# Side-chain chemistry of a minibinder against a PPOX class oxidoreductase

The starting design is a 63-residue minibinder that rests two helices against its target, a PPOX class F420-dependent oxidoreductase from Actinomycetota.

Target sequence: MPPTFADIAKSRYVLLTTFTKDGRPKPTPIWAAPDRDRLLVITEEKSWKVKRIRNNPQIMLAACDVRGRPKSDPVEATAAILDKSHTAAVYDAIGKRYGILGRVFNWFSKLRGGMENNVGLELRPAR

Starting design: NEDEEDKKQKKNKEEFYLLVSRLTKRLAPILEKRLGMSAEAATRIADQVLELAMMIYIFLYYQ

Predicted complex (target, then binder):
Amino acid sequence: MPPTFADIAKSRYVLLTTFTKDGRPKPTPIWAAPDRDRLLVITEEKSWKVKRIRNNPQIMLAACDVRGRPKSDPVEATAAILDKSHTAAVYDAIGKRYGILGRVFNWFSKLRGGMENNVGLELRPAR
Amino acid sequence: NEDEEDKKQKKNKEEFYLLVSRLTKRLAPILEKRLGMSAEAATRIADQVLELAMMIYIFLYYQ
């Protein structure tokens, strides 16, 4: 049976696949924190994945290991770039999901440029 | 171009994983011998170090 979005949300690492303008897949392993019926991600605003999502919000999600090797078939989803006013809440969700490691990661990310250079992503089921 | 950069990033991520994995495999016996940790606890710490290193690396350098 194919996995659901909820199945993917239980995985410690998620393989986020964004697509180029000409449809080529670009997979990236990420930490994703569950929040109700969505997943929250912190990433750099100027990254290629954000540029791809701005152009095409359609994505694929799979469970993966820390290297990004898939553990499941992919599922369709959508991504949205959150307004920067939501960045703090996204950091809080990462800290809740990943404990001390998430809090150290958040501290590092905030030192590097935090609210100014980083942005939250919201991942939702395709429908 | 984007494809060349992506190919380089994947190669670099894999090389970084192999390096950190080798180093953290050496960490567990040091934790056992020098700090008196159980093998289970030492392995758990080494895995956490690997995880954090990978997630920071990916955040910094992997698209």
């Amino acid at each position: 049976m194919p996995p659901t979005f909820a199945d993917i949300a239980k995985s410690r690492y998620v393989l986020l696949t964004t697509f180029t303008k000409d449809g080529r897949p670009k997979p990236t392993p990420i930490w994703a924190a569950p929040d109700r019926d969505r997943l929250l991600v912190i990433t750099e605003e100027k990254s290629w994945k954000v540029k791809r999502i701005r152009n095409n919000p359609q994505i694929m999600l799979a469970a993966c290991d820390v290297r990004g090797r898939p553990k499941s078939d992919p599922v369709e989803a959508t991504a949205a770039i959150l307004d920067k006013s939501h960045t703090a809440a996204v950091y809080d969700a990462i800290g809740k999901r990943y404990g001390i490691l998430g809090r150290v990661f958040n501290w590092f990310s905030k030192l590097r440029g935090g609210m100014e250079n980083n942005v939250g992503l919201e991942l939702r089921p395709a429908r | 171009n984007e494809d060349e950069e992506d190919k380089k990033q994947k190669k670099n991520k894999e090389e970084f994983y192999l390096l950190v994995s080798r180093l953290t495999k050496r960490l567990a016996p040091i934790l056992e011998k020098r700090l008196g940790m159980s093998a289970e606890a030492a392995t758990r710490i080494a895995d956490q170090v690997l995880e954090l290193a990978m997630m920071i690396y990916i955040f910094l350098y992997y698209q």

All structures and binding effects here are computed, and only experiments could confirm them.

The binder's first helix makes largely polar contacts: E2 pairs with target R52, D3 with target R24 and K26, D6 with target K26, and E14 with target R67. On the second helix, E51 meets target R12, Y13 and W31, while L52, I56, F59 and L60 line a helical stretch that includes target L101, F105 and F108. A short loop ends the chain near target T28 and W48.

Each candidate is made from, and compared with, the best design so far, called the reference. Substitutions are always in the binder.

## 1. I56L+F59A

The I56L+F59A variant is predicted to bind less strongly than the reference. On the second helix, F59 reaches target T43, E44, F105, S109 and N118, whereas alanine keeps only F105. L56 retains target F108 and adds F105. Losing the ring is the likelier cause, though the pair does not isolate it.

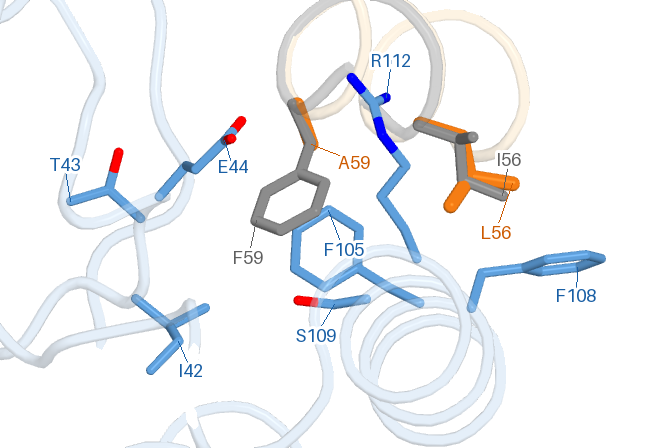
I56L+F59A near target T43, F105 and F108, with old side chains gray, new ones orange and target residues blue. Dashes in these pictures mark polar contacts in a single prediction; the text goes by what most predictions agree on, which may be fewer bonds.

## 2. Q63L

Per the model, Q63L probably lowers affinity. The binder's last residue moves its contact from target W48 to S47, and binder E5 loses its hydrogen bond to that tryptophan. A looser hold around target W48 may be responsible.

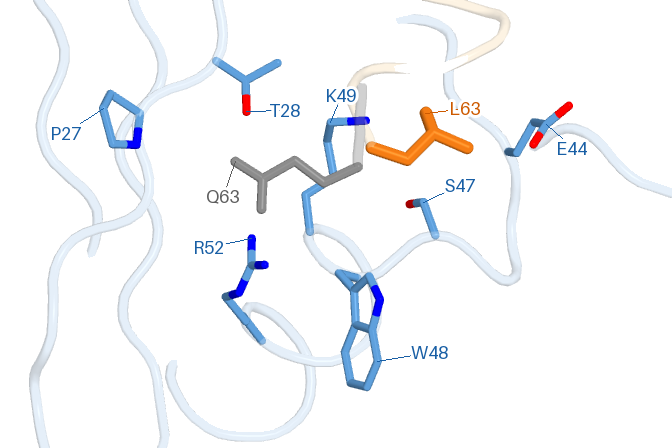
Q63L with target S47, W48 and K49.

## 3. F59I

Adding F59I should make predicted binding weaker. Like alanine, isoleucine touches only target F105, and a new hydrogen bond from binder Y61 to target R112 does not compensate. Hydrophobicity alone seems insufficient here: the site appears to need the reach of a flat ring.

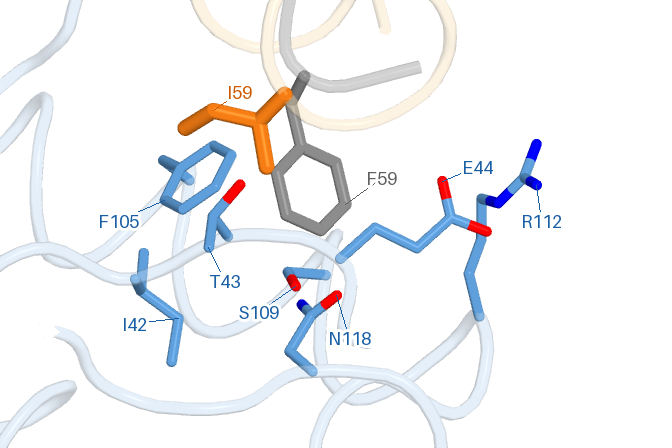
F59I with target T43, F105 and N118.

## 4. Y17W+Q63Y

The Y17W+Q63Y variant is predicted to bind far less strongly. In the reference, first-helix Y17 lies against target R67 and Q63 against target W48. The candidate cannot be placed reliably, so there are no new contacts to explain the drop or divide the blame.

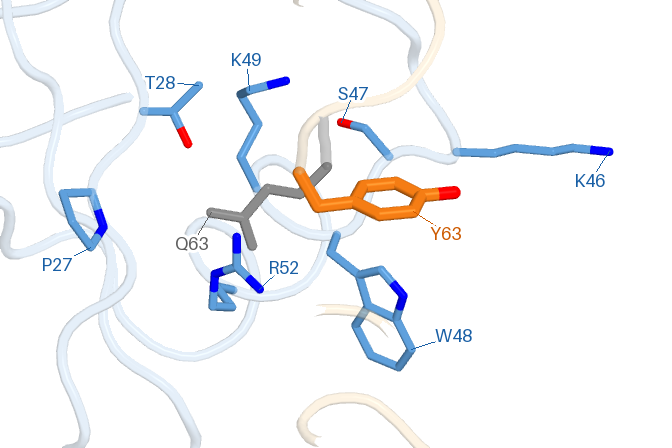
Q63Y with target S47, W48 and R52.

## 5. A53P+I58V

In the model, A53P+I58V probably lowers affinity greatly. A53 has no stable target contact, I58 touches target P29, and the variant's placement is uncertain. Proline lacks the backbone NH that a helix needs and may distort the second helix, but its effect is not isolated.

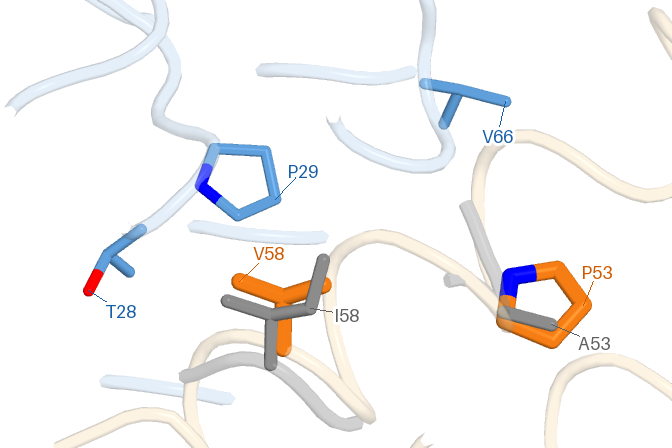
A53P+I58V with target T28, P29 and V66.

## 6. Y17Q

Adding Y17Q is expected to make binding much weaker. It removes the ring that rests on target R67, and no dependable binding arrangement emerges. Aromatic faces pair well with arginine, so this contact may help seat the first helix. Tryptophan also fared poorly, albeit alongside Q63Y, so other rings may not serve.

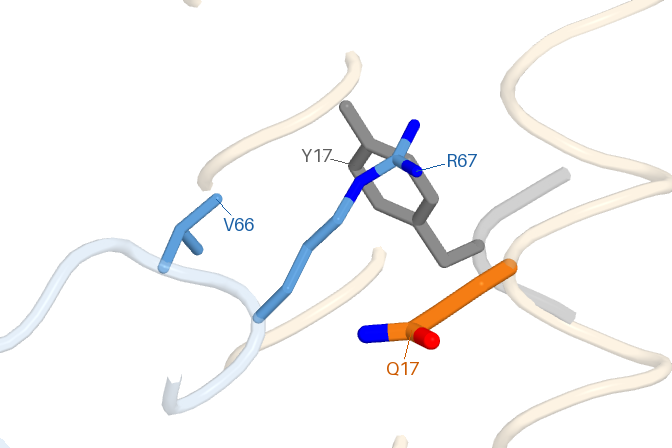
Y17Q with target V66 and R67.

## 7. L60F

The L60F variant is predicted to bind far more strongly and becomes the reference. Near the end of the second helix, phenylalanine keeps leucine's contacts with target F108 and R112 and adds S109, while binder F59 gains target I42. A ring plausibly suits both the aromatic and the arginine neighbour, outweighing contacts lost elsewhere with target L101 and W48.

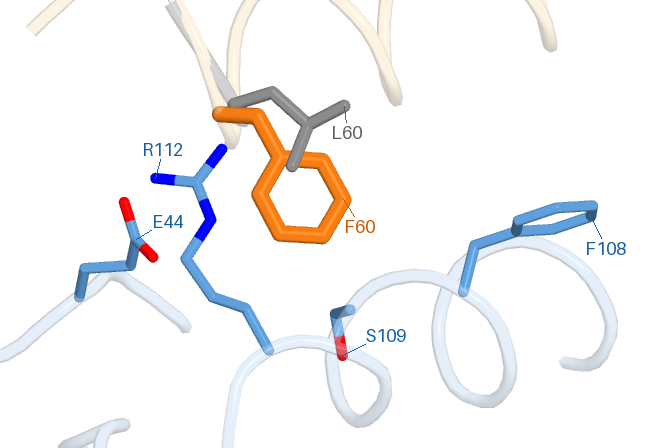
L60F with target F108, S109 and R112.

## 8. D6Y+Y62V

Per the model, D6Y+Y62V probably boosts affinity, and both substitutions are carried forward. Y6 gives up the salt bridge to target K26 but still lies against it, and also touches target P27 and hydrogen-bonds to its backbone. In the loop, V62 keeps target T28, loses P29, and forms a backbone hydrogen bond to target K49. Either change could supply the gain.

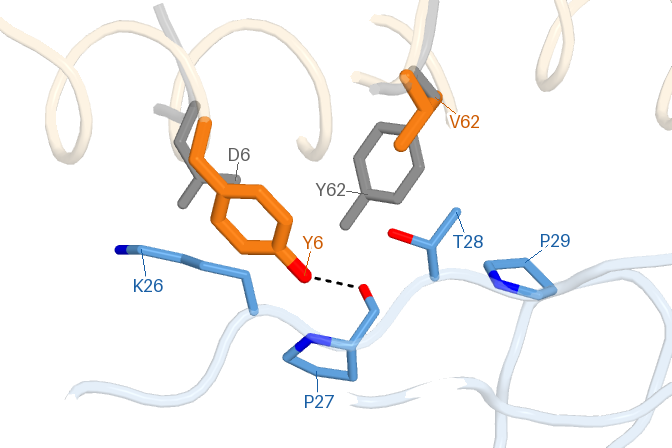
D6Y+Y62V with target K26, P27, T28 and P29.

## 9. L52F

Adding L52F should weaken predicted binding. Leucine nestles among target L101, V104 and F105, but phenylalanine misses V104. Binder Q48 also loses target L101, although new contacts appear elsewhere. The rigid ring probably fits this hydrophobic patch less well.

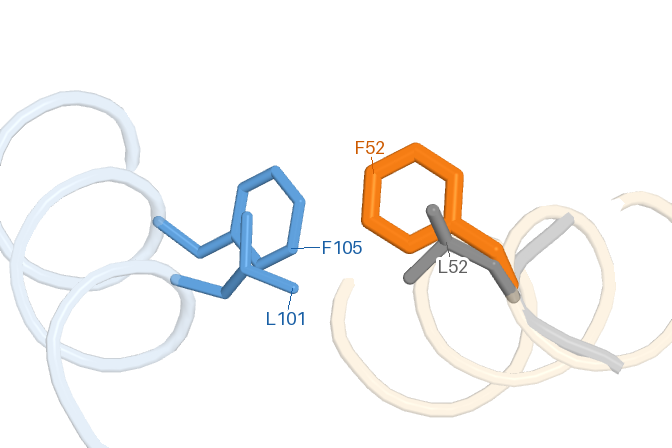
L52F with target L101 and F105, the old binder superimposed on the new pose.

## 10. D3I+F60T

The D3I+F60T variant is computed to bind less strongly than the reference. I3 still touches target R24 but cannot form the salt bridges to R24 and K26. T60 keeps target R112 while losing F108 and S109. Lost charge pairing and lost packing may both contribute.

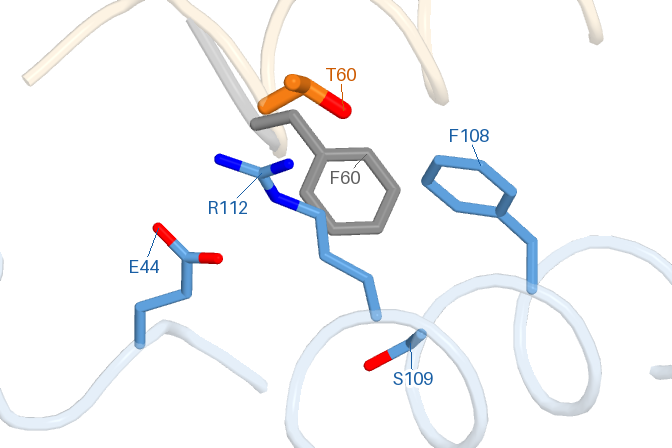
F60T with target F108, S109 and R112.

## 11. E51M+I56F

According to the model, E51M+I56F probably lowers affinity sharply. E51 forms a salt bridge to target R12 and hydrogen bonds to target Y13 and W31, whereas methionine merely rests on Y13. Position 56 touches target F105 and F108 both before and after, so suspicion falls mainly on the missing carboxylate.

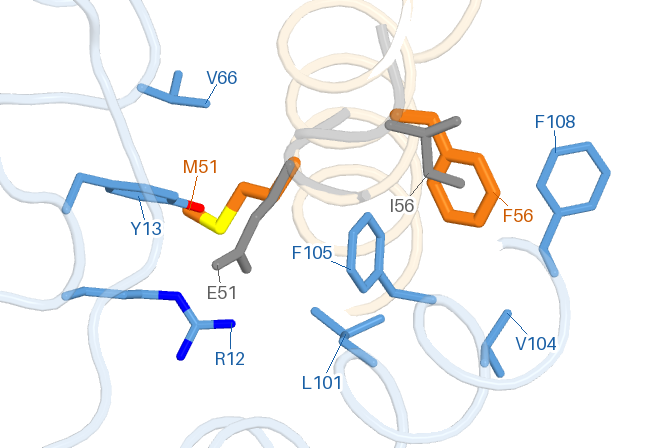
E51M+I56F with target R12, Y13, F105 and F108.

## 12. E2P+L52N

Adding E2P+L52N is expected to make binding far weaker. P2 stays against target W48 but loses the salt bridge to target R52. N52 only grazes target L101, leaving V104 and F105, and the binder shifts. A small polar amide is probably a poor partner for that patch, though proline may share the blame.

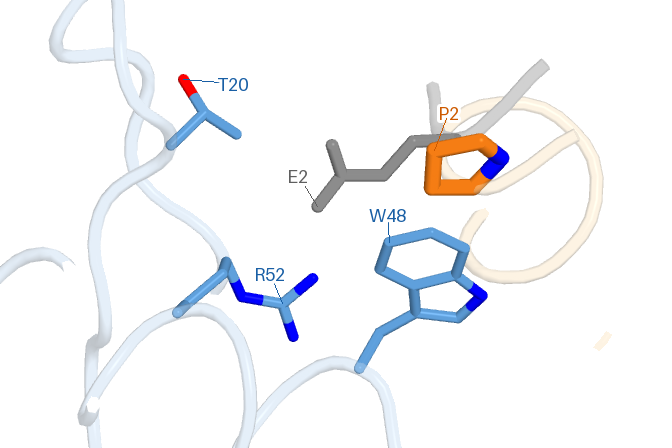
E2P with target T20, W48 and R52.

## 13. E51Q+L52M

The E51Q+L52M variant is predicted to bind less strongly. Neutral Q51 still hydrogen-bonds to target Y13 but loses R12 and W31. M52 retains only target L101, and the binder again moves. Similar size or hydrophobicity apparently does not guarantee a similar fit, but the two effects cannot be separated.

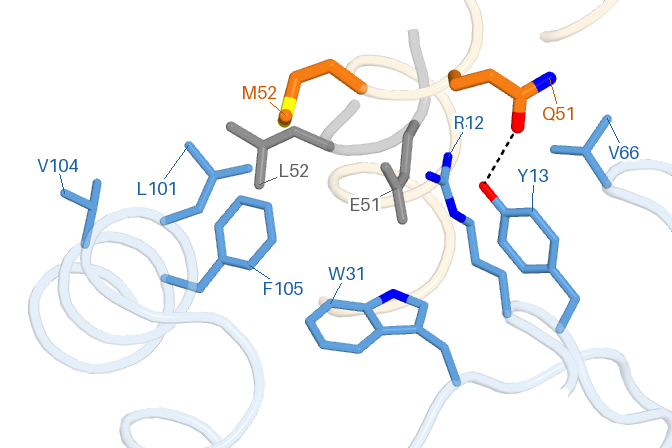
E51Q+L52M with target R12, Y13, W31 and L101.

## 14. I56A+F59M

Per the model, I56A+F59M probably reduces affinity. A56 loses target F108 and hardly reaches F105. M59 keeps target I42, T43 and F105 but gives up E44, S109 and N118. Both changes thin the second helix's packing, a likely reason for the decline.

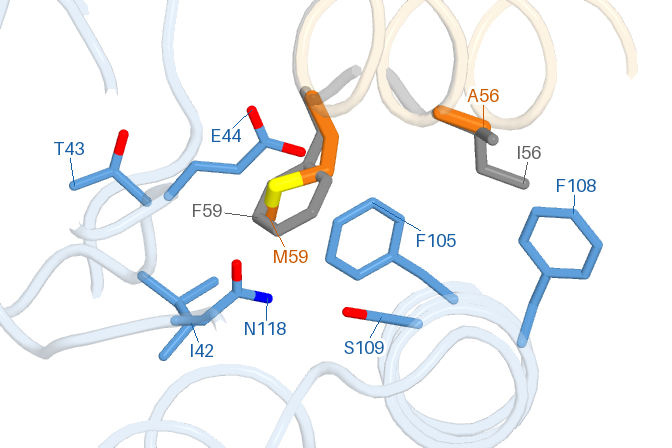
I56A+F59M with target I42, F105, F108 and N118.

## 15. E51W+F60W

Adding E51W+F60W should make predicted binding much weaker. W51 lies against target Y13 and V66 without glutamate's salt bridge or hydrogen bonds. W60 trades target S109 for L111 and adds hydrogen bonds with target F108 and R112. The loss at position 51 probably dominates, leaving the value of W60 alone unknown.

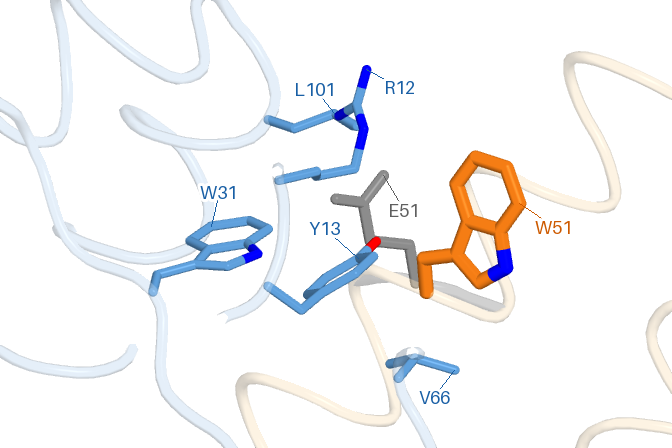
E51W with target R12, Y13, W31 and V66.

## 16. K13F+I58A

The K13F+I58A variant is predicted to bind more strongly and becomes the reference. On the first helix, F13 replaces lysine's hydrogen bond to the backbone of target R67 with packing against target P29 and R67. A58 only brushes that proline, on which isoleucine rested. The ring may take over space that alanine frees, though neither substitution is tested alone.

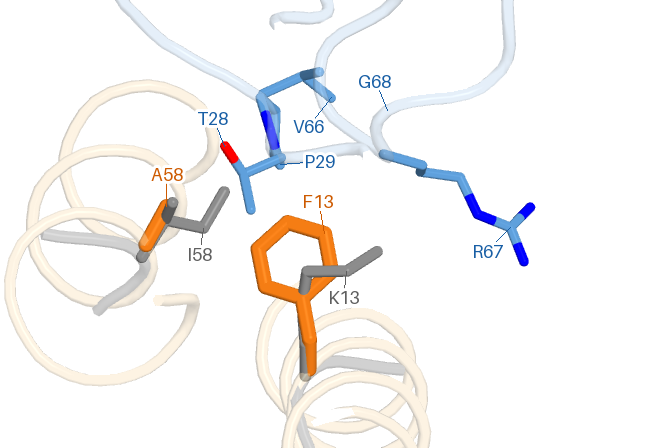
K13F+I58A with target P29, V66 and R67.

## The final design

The best design overall carries D6Y+K13F+I58A+L60F+Y62V. Its interface is modelled with confidence, and it is predicted to bind far more strongly than the starting design.

Final sequence: NEDEEYKKQKKNFEEFYLLVSRLTKRLAPILEKRLGMSAEAATRIADQVLELAMMIYAFFYVQ

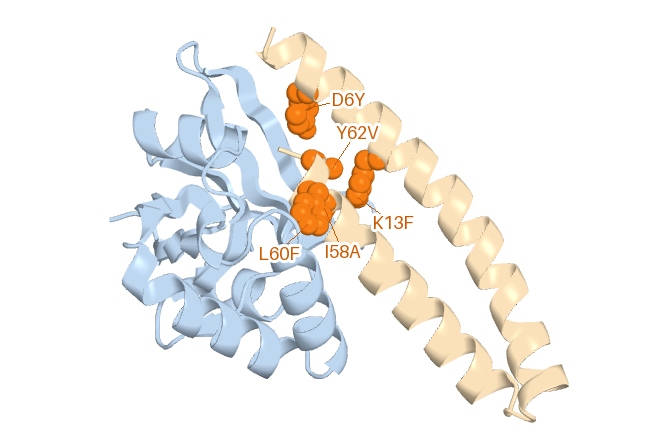
The whole final complex, with the target pale blue, the binder pale orange and side chains that differ from the start as orange spheres.

## What this target wants from a binder

On the second helix, the predictions favor phenylalanine at 59 and 60, against the surface around target F105, F108 and S109, and leucine at 52, beside target L101 and V104. Single substitutions support these choices, as well as tyrosine at 17 against target R67.

Evidence from paired substitutions is less direct. It favors glutamate at 51 for target R12, Y13 and W31, and is consistent with keeping acids at 2 and 3 opposite the target's basic residues. It also favors Y6 together with V62, and F13 together with A58, which bring first-helix rings onto the stretch from target K26 to P29.

The predictions argue against shrinking 59 or 60, removing the charge at 51, and placing phenylalanine at 52 or glutamine at 17. A polar residue at 52 and proline within the second helix are also suspect. Added bulk seems to help only where it fits the local surface.